How does a protein loop grip a surface that mixes greasy side chains, exposed backbone and scattered charges? The nonpolar parts need cover, while any polar group cut off from water needs a new partner. That is the problem posed by the target here, a ferrous iron transporter FeoA-like domain-containing protein from an unclassified Candidatus Epulonipiscium.

The target sequence: MLYDVPDNQVYRIIAAPNVALLNAIGIFKGQEVLKKATYKHGGPVLVEIESREVAIGKDFATQITVEKSN

The starting binder, a nanobody: QVQLQESGGGLVQAGDSLRLSCAASGRTSGLKLMGWFRQAPGKEREFVAASQLGEEYADSVKGRFTISRNNAKNTVYLQMNSLKPEDTAVYYCVAARKIIVDKNMDPATLDYWGQGTQVTVSS

Structure prediction before any mutation:
């Protein structure tokens, strides 16, 4: 899950919740994201998608399945 | 490097309307989210409304408050209708350089905070 994987690596999205706001920012199957950081104490995950920074709350980030991108 | 200046607070009676404004200055290019938090006496800061890809509202204000934004002026507005004594709080303008997708808007994700404007609603 996106929440659980190491920071500072690029991942490809395998599955994501069908949420309009997530789709609008590019969180969907096949998209690549850079996981930049995780806020402390169960805070959001900071990712970069096509040079845009997005903070994704833990609840969503635990529902996003990823694989390491080579 | 970004300053937020609120205006429009004051003392009103229950049922009245009030419009808050917040102008951003400084390095304003790249601001994604502008919005509002509030803090009532003895309570924690709570999310009110945000404008980023669309408009988002706390359940307690939905249908009564409307957020709008003028990107050319780097200004966000909060139209507050049907005000209740429970709406009494200091209202803070907030901004961030990122889109925030979260069920609960965590105050720690906001990059910039205004100094606040007092809104008091008497019964």
């Amino acid at each position: 899950m996106l929440y659980d994987v190491p920071d500072n690596q690029v991942y490809r999205i395998i599955a994501a919740p069908n949420v309009a706001l997530l789709n609008a920012i590019g969180i969907f199957k096949g998209q690549e994201v850079l996981k930049k950081a995780t806020y402390k104490h169960g805070g959001p995950v900071l990712v970069e998608i096509e040079s845009r920074e997005v903070a994704i709350g833990k609840d969503f980030a635990t529902q996003i399945t990823v694989e390491k991108s080579n | 490097q970004v300053q937020l200046q609120e205006s429009g607070g004051g003392l009103v009676q229950a049922g009245d309307s009030l419009r808050l404004s917040c102008a951003a200055s400084g390095r304003t290019s790249g601001l994604k989210l502008m919005g509002w938090f509030r803090q009532a006496p003895g309570k924690e800061r709570e999310f009110v409304a945000a404008s980023q890809l669309g408009e988002e509202y706390a359940d307690s204000v939905k249908g009564r408050f409307t957020i709008s934004r003028n990107n050319a002026k780097n200004t966000v507005y909060l139209q507050m209708n049907s005000l209740k004594p429970e709406d009494t709080a200091v209202y803070y303008c907030v901004a961030a350089r990122k889109i925030i997708v979260d069920k609960n808007m965590d105050p720690a994700t906001l990059d910039y905070w205004g100094q606040g404007t007092q809104v008091t609603v008497s019964s």

All structures and binding effects described here come from computer prediction, not laboratory measurement. Residues are numbered sequentially along each chain, not by an antibody scheme. The binder initially meets the target through its CDR3 loop and Leu53 of CDR2. Every substitution is in the binder, and each mutant is built on and compared with the best design so far, the working design.

## Mutant 1: positions 102 and 106

In CDR3, Asp102 rests against target Gly57 and Asp106 grazes target Pro44. Were the binder to carry p.Asp102Lys/p.Asp106Ser, how would it fare?

Likely far worse, with no reliable bound arrangement predicted. Reversing the charge at 102 may disturb the loop, but either substitution could be responsible.

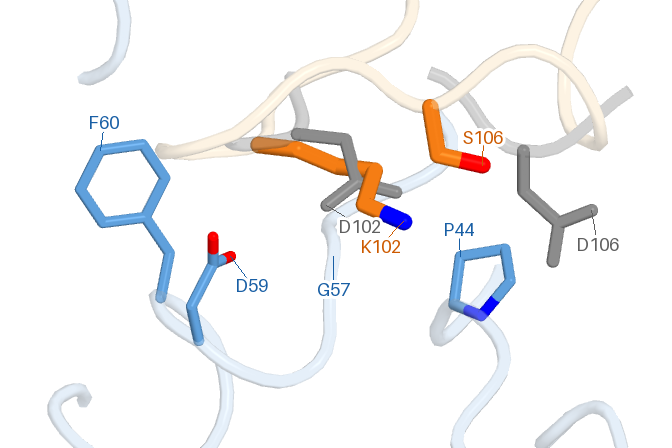
The p.Asp102Lys/p.Asp106Ser mutant near target Pro44, Gly57, Asp59 and Phe60, with old side chains gray, new ones orange and target residues blue. Only one of the repeated predictions is pictured each time, with dashes for its possible hydrogen bonds; the description keeps to bonds found in a majority of the models.

## Mutant 2: positions 102 and 103

Next to Asp102 and its contact with target Gly57, binder Lys103 brushes target Asp59 and Phe60. Is p.Asp102Arg/p.Lys103Asn favourable or unfavourable for binding?

Strongly unfavourable, by prediction, and the binder cannot be placed with confidence. A positive charge at 102 might seem to suit nearby target Asp59, yet neither mutant carrying one benefits.

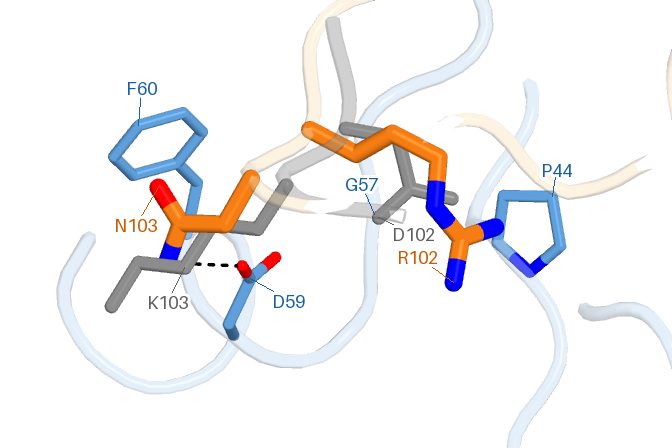
The p.Asp102Arg/p.Lys103Asn mutant near target Gly57, Asp59 and Phe60.

## Mutant 3: positions 99, 101 and 106

Binder Ile99 touches target Ile25 and Val54, and hydrogen-bonds backbone to backbone with Glu53 and Ala55. Binder Val101 bonds likewise with target Ala55 and Gly57 and touches Leu21, Leu22 and Phe60, while Asp106 only skims Pro44. Hypothetically, would p.Ile99Tyr/p.Val101Ile/p.Asp106Tyr make binding worse or better?

Far better in the prediction, and this becomes the working design. The backbone bonds persist, Tyr99 adds target Arg52, and Ile101 adds Ile25 and Val54. Tyr106 lies against target Tyr39, Gly43 and Pro44 and hydrogen-bonds to the backbone of Lys40, while binder Leu53 gains Ile25. The larger side chains probably bury more nonpolar surface, though their shares cannot be separated.

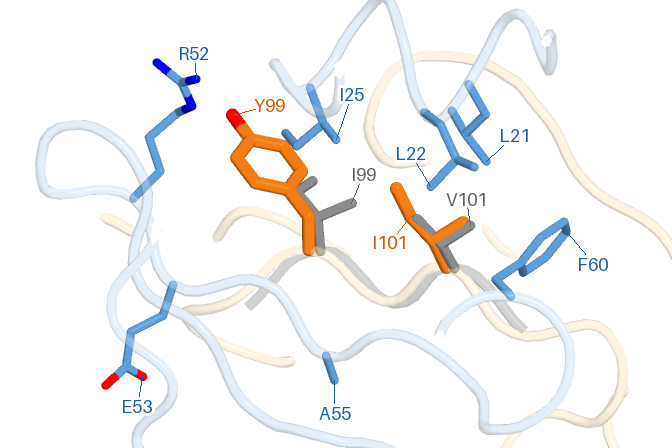
The p.Ile99Tyr/p.Val101Ile substitutions among target Leu21, Leu22, Ile25, Arg52 and Phe60.

## Mutant 4: positions 99 and 100

Binder Tyr99 covers target Ile25, Arg52 and Val54, and Ile100 leans on Ala55. How would a binder with p.Tyr99Arg/p.Ile100Leu compare?

It is expected to do far worse, and no dependable complex emerges. Arginine would bring a positive charge beside target Arg52 and nonpolar side chains, a plausible mismatch, though Leu100 may contribute.

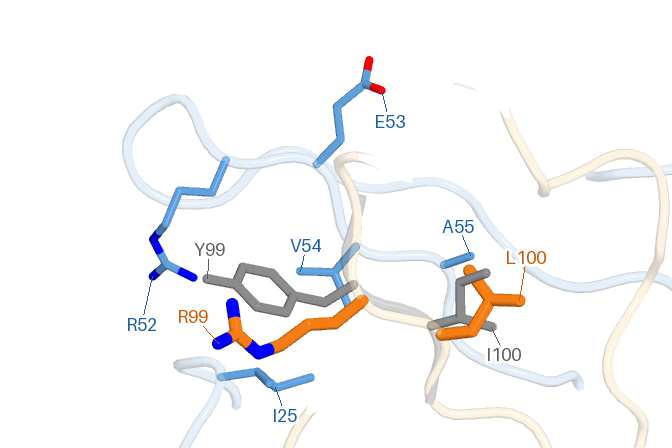
The p.Tyr99Arg/p.Ile100Leu mutant beside target Ile25, Arg52, Val54 and Ala55.

## Mutant 5: positions 106 and 109

Binder Tyr106 bonds to the target's Lys40 backbone and shares Tyr39 and Pro44 with binder Thr109. Does p.Tyr106His/p.Thr109Leu favour or disfavour binding?

It disfavours modelled binding. Leu109 keeps the threonine's contacts, but His106 makes no lasting contact. Binder Ala108 loses target Tyr39, and binder Lys98 trades target Leu46 for Ala55. Histidine is probably too short to stand in for tyrosine.

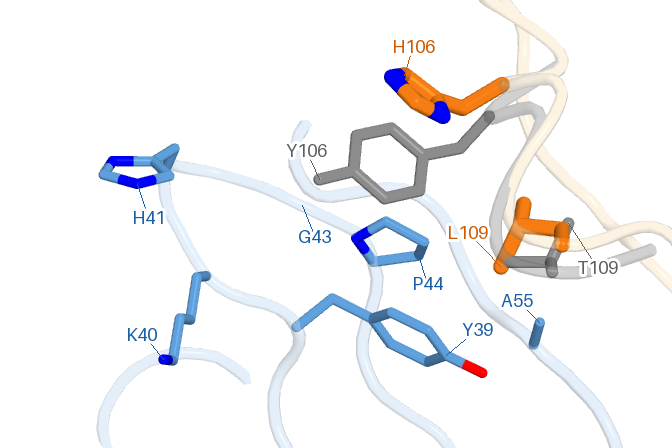
The p.Tyr106His/p.Thr109Leu mutant near target Tyr39, Lys40, Gly43 and Pro44.

## Mutant 6: another pair at 106 and 109

Tyr106 and Thr109 again start against target Tyr39 and Pro44. Would p.Tyr106Asn/p.Thr109Met weaken or strengthen binding?

It is predicted to weaken it. Asn106 loses hold of the target, and Met109 keeps only Pro44. Binder Lys98, Lys103 and Ala108 lose target Leu46, Phe60 and Tyr39, respectively. Both mutants lacking Tyr106 loosen elsewhere, suggesting that its ring steadies the loop.

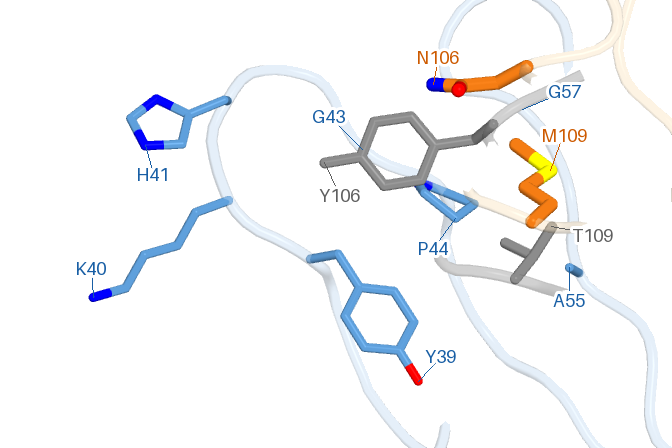
The p.Tyr106Asn/p.Thr109Met mutant near target Tyr39, Lys40, Gly43 and Pro44.

## Mutant 7: positions 99 and 101

Binder Tyr99 and Ile101 both touch target Ile25 and Val54, with Ile101 also reaching Leu21, Leu22 and Phe60. Were they changed by p.Tyr99Ala/p.Ile101Lys, how would the binder fare?

Likely far worse, with no trustworthy placement computed. Alanine removes the ring and lysine would push a charge into a greasy patch, so both are suspects.

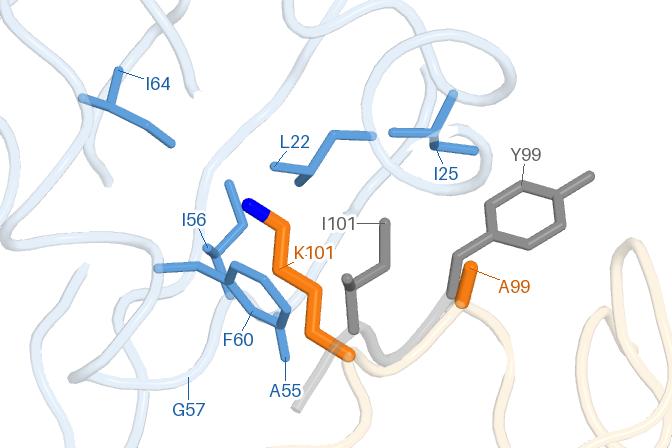
The p.Tyr99Ala/p.Ile101Lys mutant laid onto the earlier design's pose, near target Leu22, Ile25, Ala55 and Phe60.

## Mutant 8: positions 52 and 53

In CDR2, binder Gln52 grazes target Leu21, and Leu53 sits against Leu21, Ala24 and Ile25, all in helix. Is p.Gln52Trp/p.Leu53Tyr favourable or unfavourable?

Strongly unfavourable for computed binding. Trp52 settles on target Leu21, while Tyr53 keeps Leu21 and Ala24 but loses Ile25. These modest shifts hardly explain so large a drop, though the bulky rings may fit poorly.

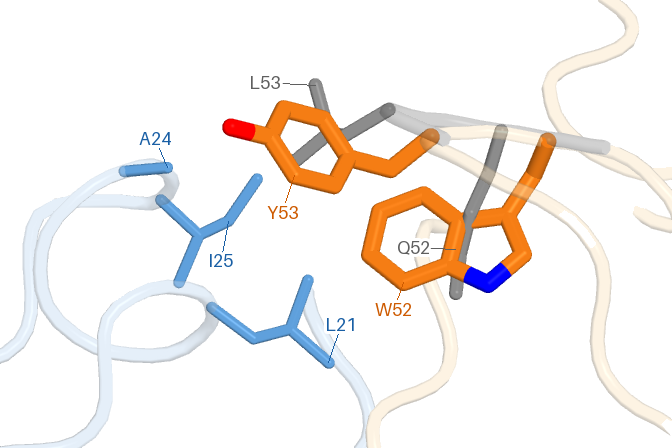
The p.Gln52Trp/p.Leu53Tyr mutant beside target Leu21, Ala24 and Ile25.

## Mutant 9: positions 99, 101 and 102

Binder Tyr99 and Ile101 cover the patch around target Ile25, and Asp102 meets Gly57. Hypothetically, would p.Tyr99Ala/p.Ile101Val/p.Asp102Leu make binding worse or better?

Far worse, the prediction says, leaving the binder's position uncertain. Val101 is compatible with a bound complex in the starting design, so suspicion falls more on Ala99 and Leu102.

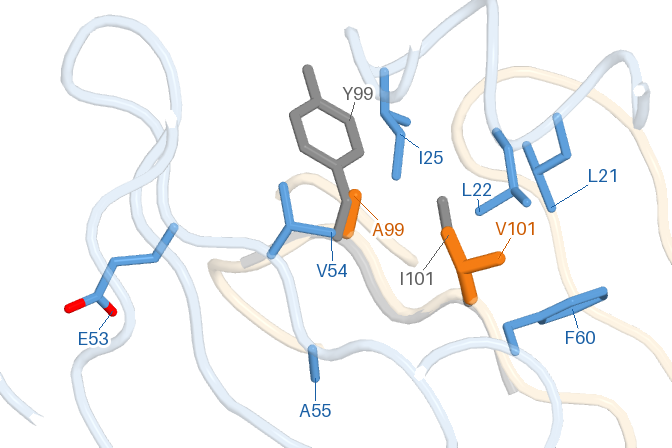
The p.Tyr99Ala/p.Ile101Val substitutions near target Leu21, Leu22, Ile25, Val54 and Phe60.

## Mutant 10: positions 101 and 109

Binder Ile101 reaches from target Leu21 to Phe60, and Thr109 touches Tyr39 and Pro44. How would the binder do with p.Ile101Leu/p.Thr109Ser?

It is expected to do worse. Leu101 keeps its backbone bonds but loses target Phe60, and Ser109 only brushes its partners. Binder Leu53 loses target Ala24 and Tyr99 loses Arg52, although Lys98 gains Ala55. Moving one methyl branch and deleting another probably loosens the fit.

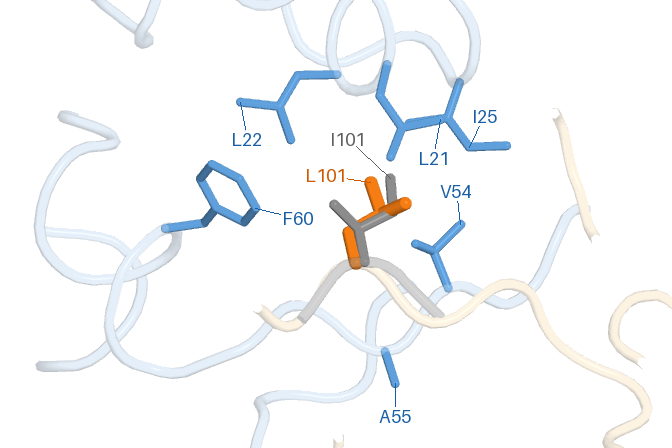
The p.Ile101Leu substitution among target Leu21, Leu22, Ile25, Val54 and Phe60.

## Mutant 11: positions 103 and 108

Binder Lys103 lies against target Asp59 and Phe60, and Ala108 against Tyr39. Does p.Lys103Pro/p.Ala108Glu help or hinder binding?

Neither; it looks neutral in the prediction, and the working design stays. Pro103 keeps only target Phe60, and Glu108 just grazes Tyr39. The lysine's charge near Asp59 seems dispensable, unless opposing effects cancel.

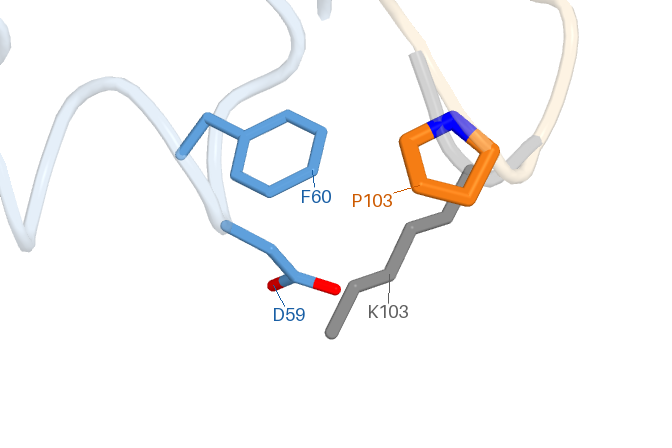
The p.Lys103Pro substitution beside target Asp59 and Phe60.

## Mutant 12: positions 98, 99 and 102

Binder Lys98 touches target Leu46 and Glu53, Tyr99 reaches Arg52, and Asp102 meets Gly57. Would p.Lys98Ser/p.Tyr99Phe/p.Asp102Gly make the binder worse or better?

Far worse by prediction, with no convincing complex. Serine gives up a possible attraction to target Glu53, and glycine may make the loop floppier, but no single cause stands out.

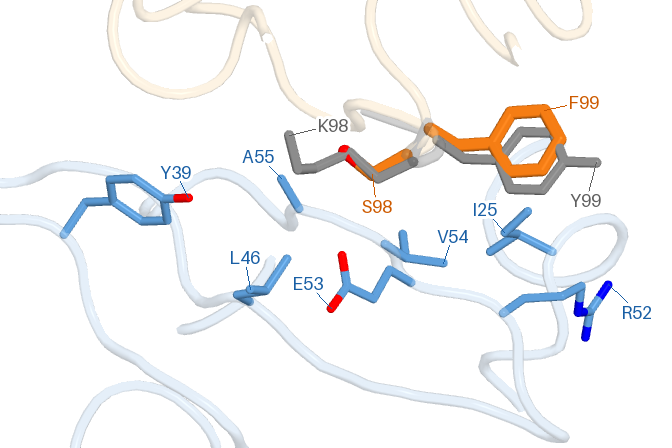
The p.Lys98Ser/p.Tyr99Phe substitutions near target Ile25, Leu46, Arg52 and Glu53.

## Mutant 13: positions 98, 99 and 103

Binder Lys98 and Tyr99 run along the target strand around Glu53, while Lys103 meets Asp59 and Phe60. Were the binder to carry p.Lys98Trp/p.Tyr99Phe/p.Lys103Arg, how would it fare?

Likely far worse, as the computed placement is unreliable. Neither a small nor a bulky replacement for Lys98 fares well, hinting that its charge matters, but both come with Phe99.

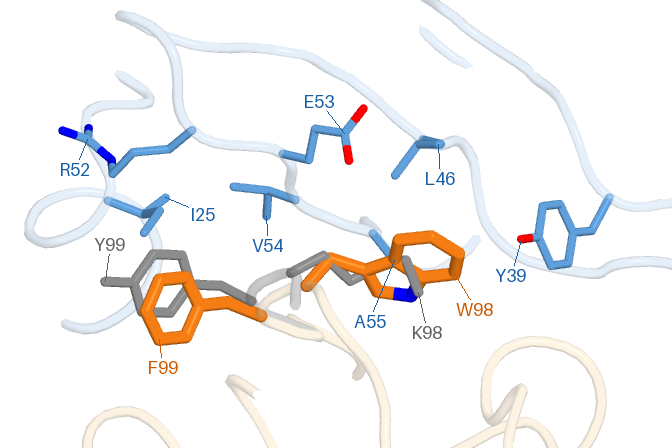
The p.Lys98Trp/p.Tyr99Phe substitutions near target Tyr39, Leu46, Arg52 and Glu53.

## Mutant 14: positions 53, 99 and 100

Binder Leu53 touches target Leu21, Ala24 and Ile25; Tyr99 touches Ile25, Arg52 and Val54; and Ile100 touches Ala55. Is p.Leu53Met/p.Tyr99Phe/p.Ile100Met favourable or unfavourable?

Unfavourable for predicted binding. Met53 keeps the leucine's contacts, but Phe99 loses target Arg52 and Met100 only skims Ala55. The tyrosine hydroxyl may be useful. Still, the complex holds, so Phe99 alone probably does not explain the two preceding collapses.

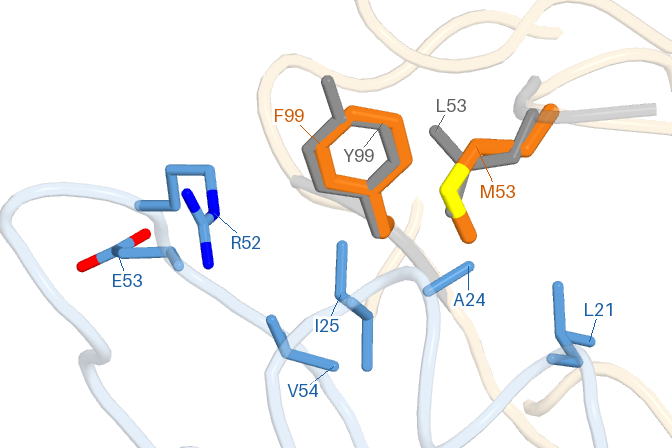
The p.Leu53Met/p.Tyr99Phe substitutions beside target Leu21, Ala24, Ile25, Arg52 and Val54.

## Mutant 15: positions 53 and 99

Binder Leu53 and Tyr99 share target Ile25, and Tyr99's backbone pairs with Glu53 and Ala55. Hypothetically, would p.Leu53Met/p.Tyr99Asn make binding worse or better?

Worse, as modelled. Met53 again preserves its contacts, whereas Asn99 retains only target Ile25 and the bond to Ala55. A small polar side chain probably covers too little to keep the strands fully paired.

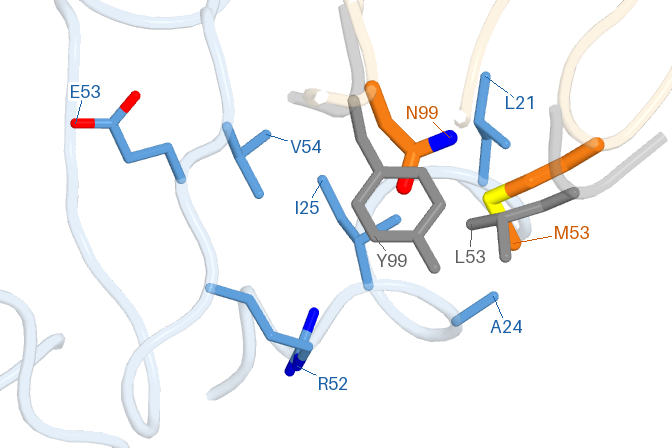
The p.Leu53Met/p.Tyr99Asn mutant beside target Leu21, Ile25, Glu53 and Val54.

## Mutant 16: positions 103 and 109

Binder Lys103 contacts target Asp59 and Phe60, and Thr109 contacts Tyr39 and Pro44. How would a binder with p.Lys103Pro/p.Thr109Pro compare?

It is expected to do better, and becomes the working design. Pro103 keeps target Phe60, and Pro109 adds Ala55 to the threonine's partners. Binder Leu53, Tyr99 and Ile101 lose target Ala24, Arg52 and Ile25, respectively. The prolines may stiffen the loop in a useful shape. Since Pro103 appears in a neutral mutant, Pro109 is the likelier contributor, though it is never tested alone.

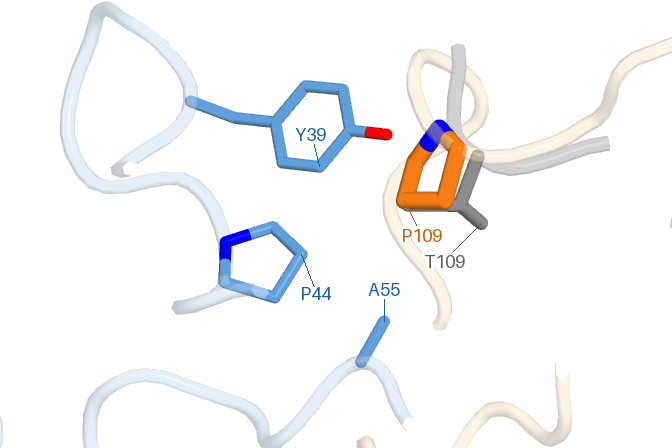
The p.Thr109Pro substitution beside target Tyr39, Pro44 and Ala55.

## Mutant 17: positions 31 and 105

Neither binder Leu31, in CDR1, nor Met105, in CDR3, keeps steady contact with the target. Is p.Leu31Ile/p.Met105Trp favourable or unfavourable?

Favourable for predicted binding, and both substitutions are kept. The new side chains also stay off the target, yet binder Ile101 is now firmly against target Ile25 and Val54, while Ile100 loses Ala55. Direct contact cannot explain the gain, which may come from packing within the nanobody.

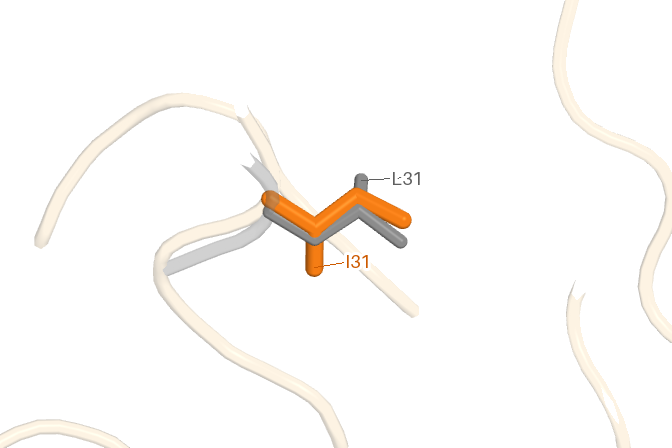
The p.Leu31Ile substitution, with no target residue close enough to draw.

## What the target asks of a binder

The best design carries p.Leu31Ile/p.Ile99Tyr/p.Val101Ile/p.Lys103Pro/p.Met105Trp/p.Asp106Tyr/p.Thr109Pro. Its interface is modelled with confidence, and it is predicted to bind far better than the starting nanobody.

Its sequence: QVQLQESGGGLVQAGDSLRLSCAASGRTSGIKLMGWFRQAPGKEREFVAASQLGEEYADSVKGRFTISRNNAKNTVYLQMNSLKPEDTAVYYCVAARKYIIDPNWYPAPLDYWGQGTQVTVSS

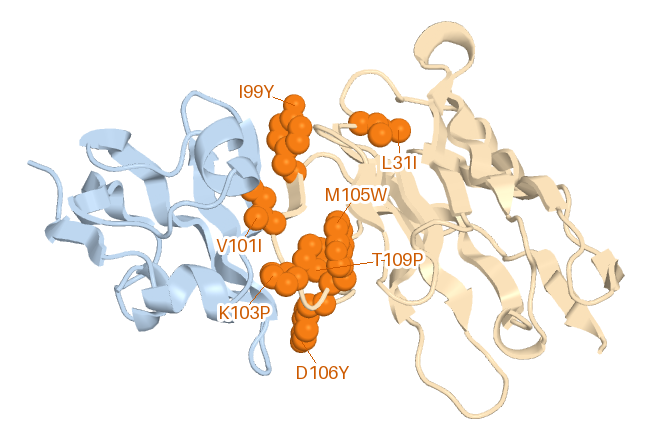
The whole final complex, with the target pale blue, the binder pale orange and side chains that differ from the start as orange spheres.

The predictions favour a CDR3 whose backbone at 99 and 101 pairs with target Glu53, Ala55 and Gly57. They favour tyrosine at 99, over target Ile25 and Val54, and isoleucine at 101, in the nonpolar patch those residues form with Leu21, Leu22 and Phe60. Binder Leu53 covers the neighbouring helix.

Further along, they favour Tyr106 for its ring against target Gly43 and Pro44 and its hydrogen bond to the Lys40 backbone, with a compact proline at 109 against Tyr39, Pro44 and Ala55. Binder Pro103 rests on target Phe60, and binder Asn104 hydrogen-bonds to Asp59. Ile31 and Trp105 appear to help indirectly.

The predictions argue against charged or small side chains at 99, a charge at 101, shorter polar residues at 106, and paired bulky rings at 52 and 53. They also favour keeping Lys98 and Asp102, since every mutant replacing either loses its reliable placement. Because substitutions always come in groups, each preference remains an inference.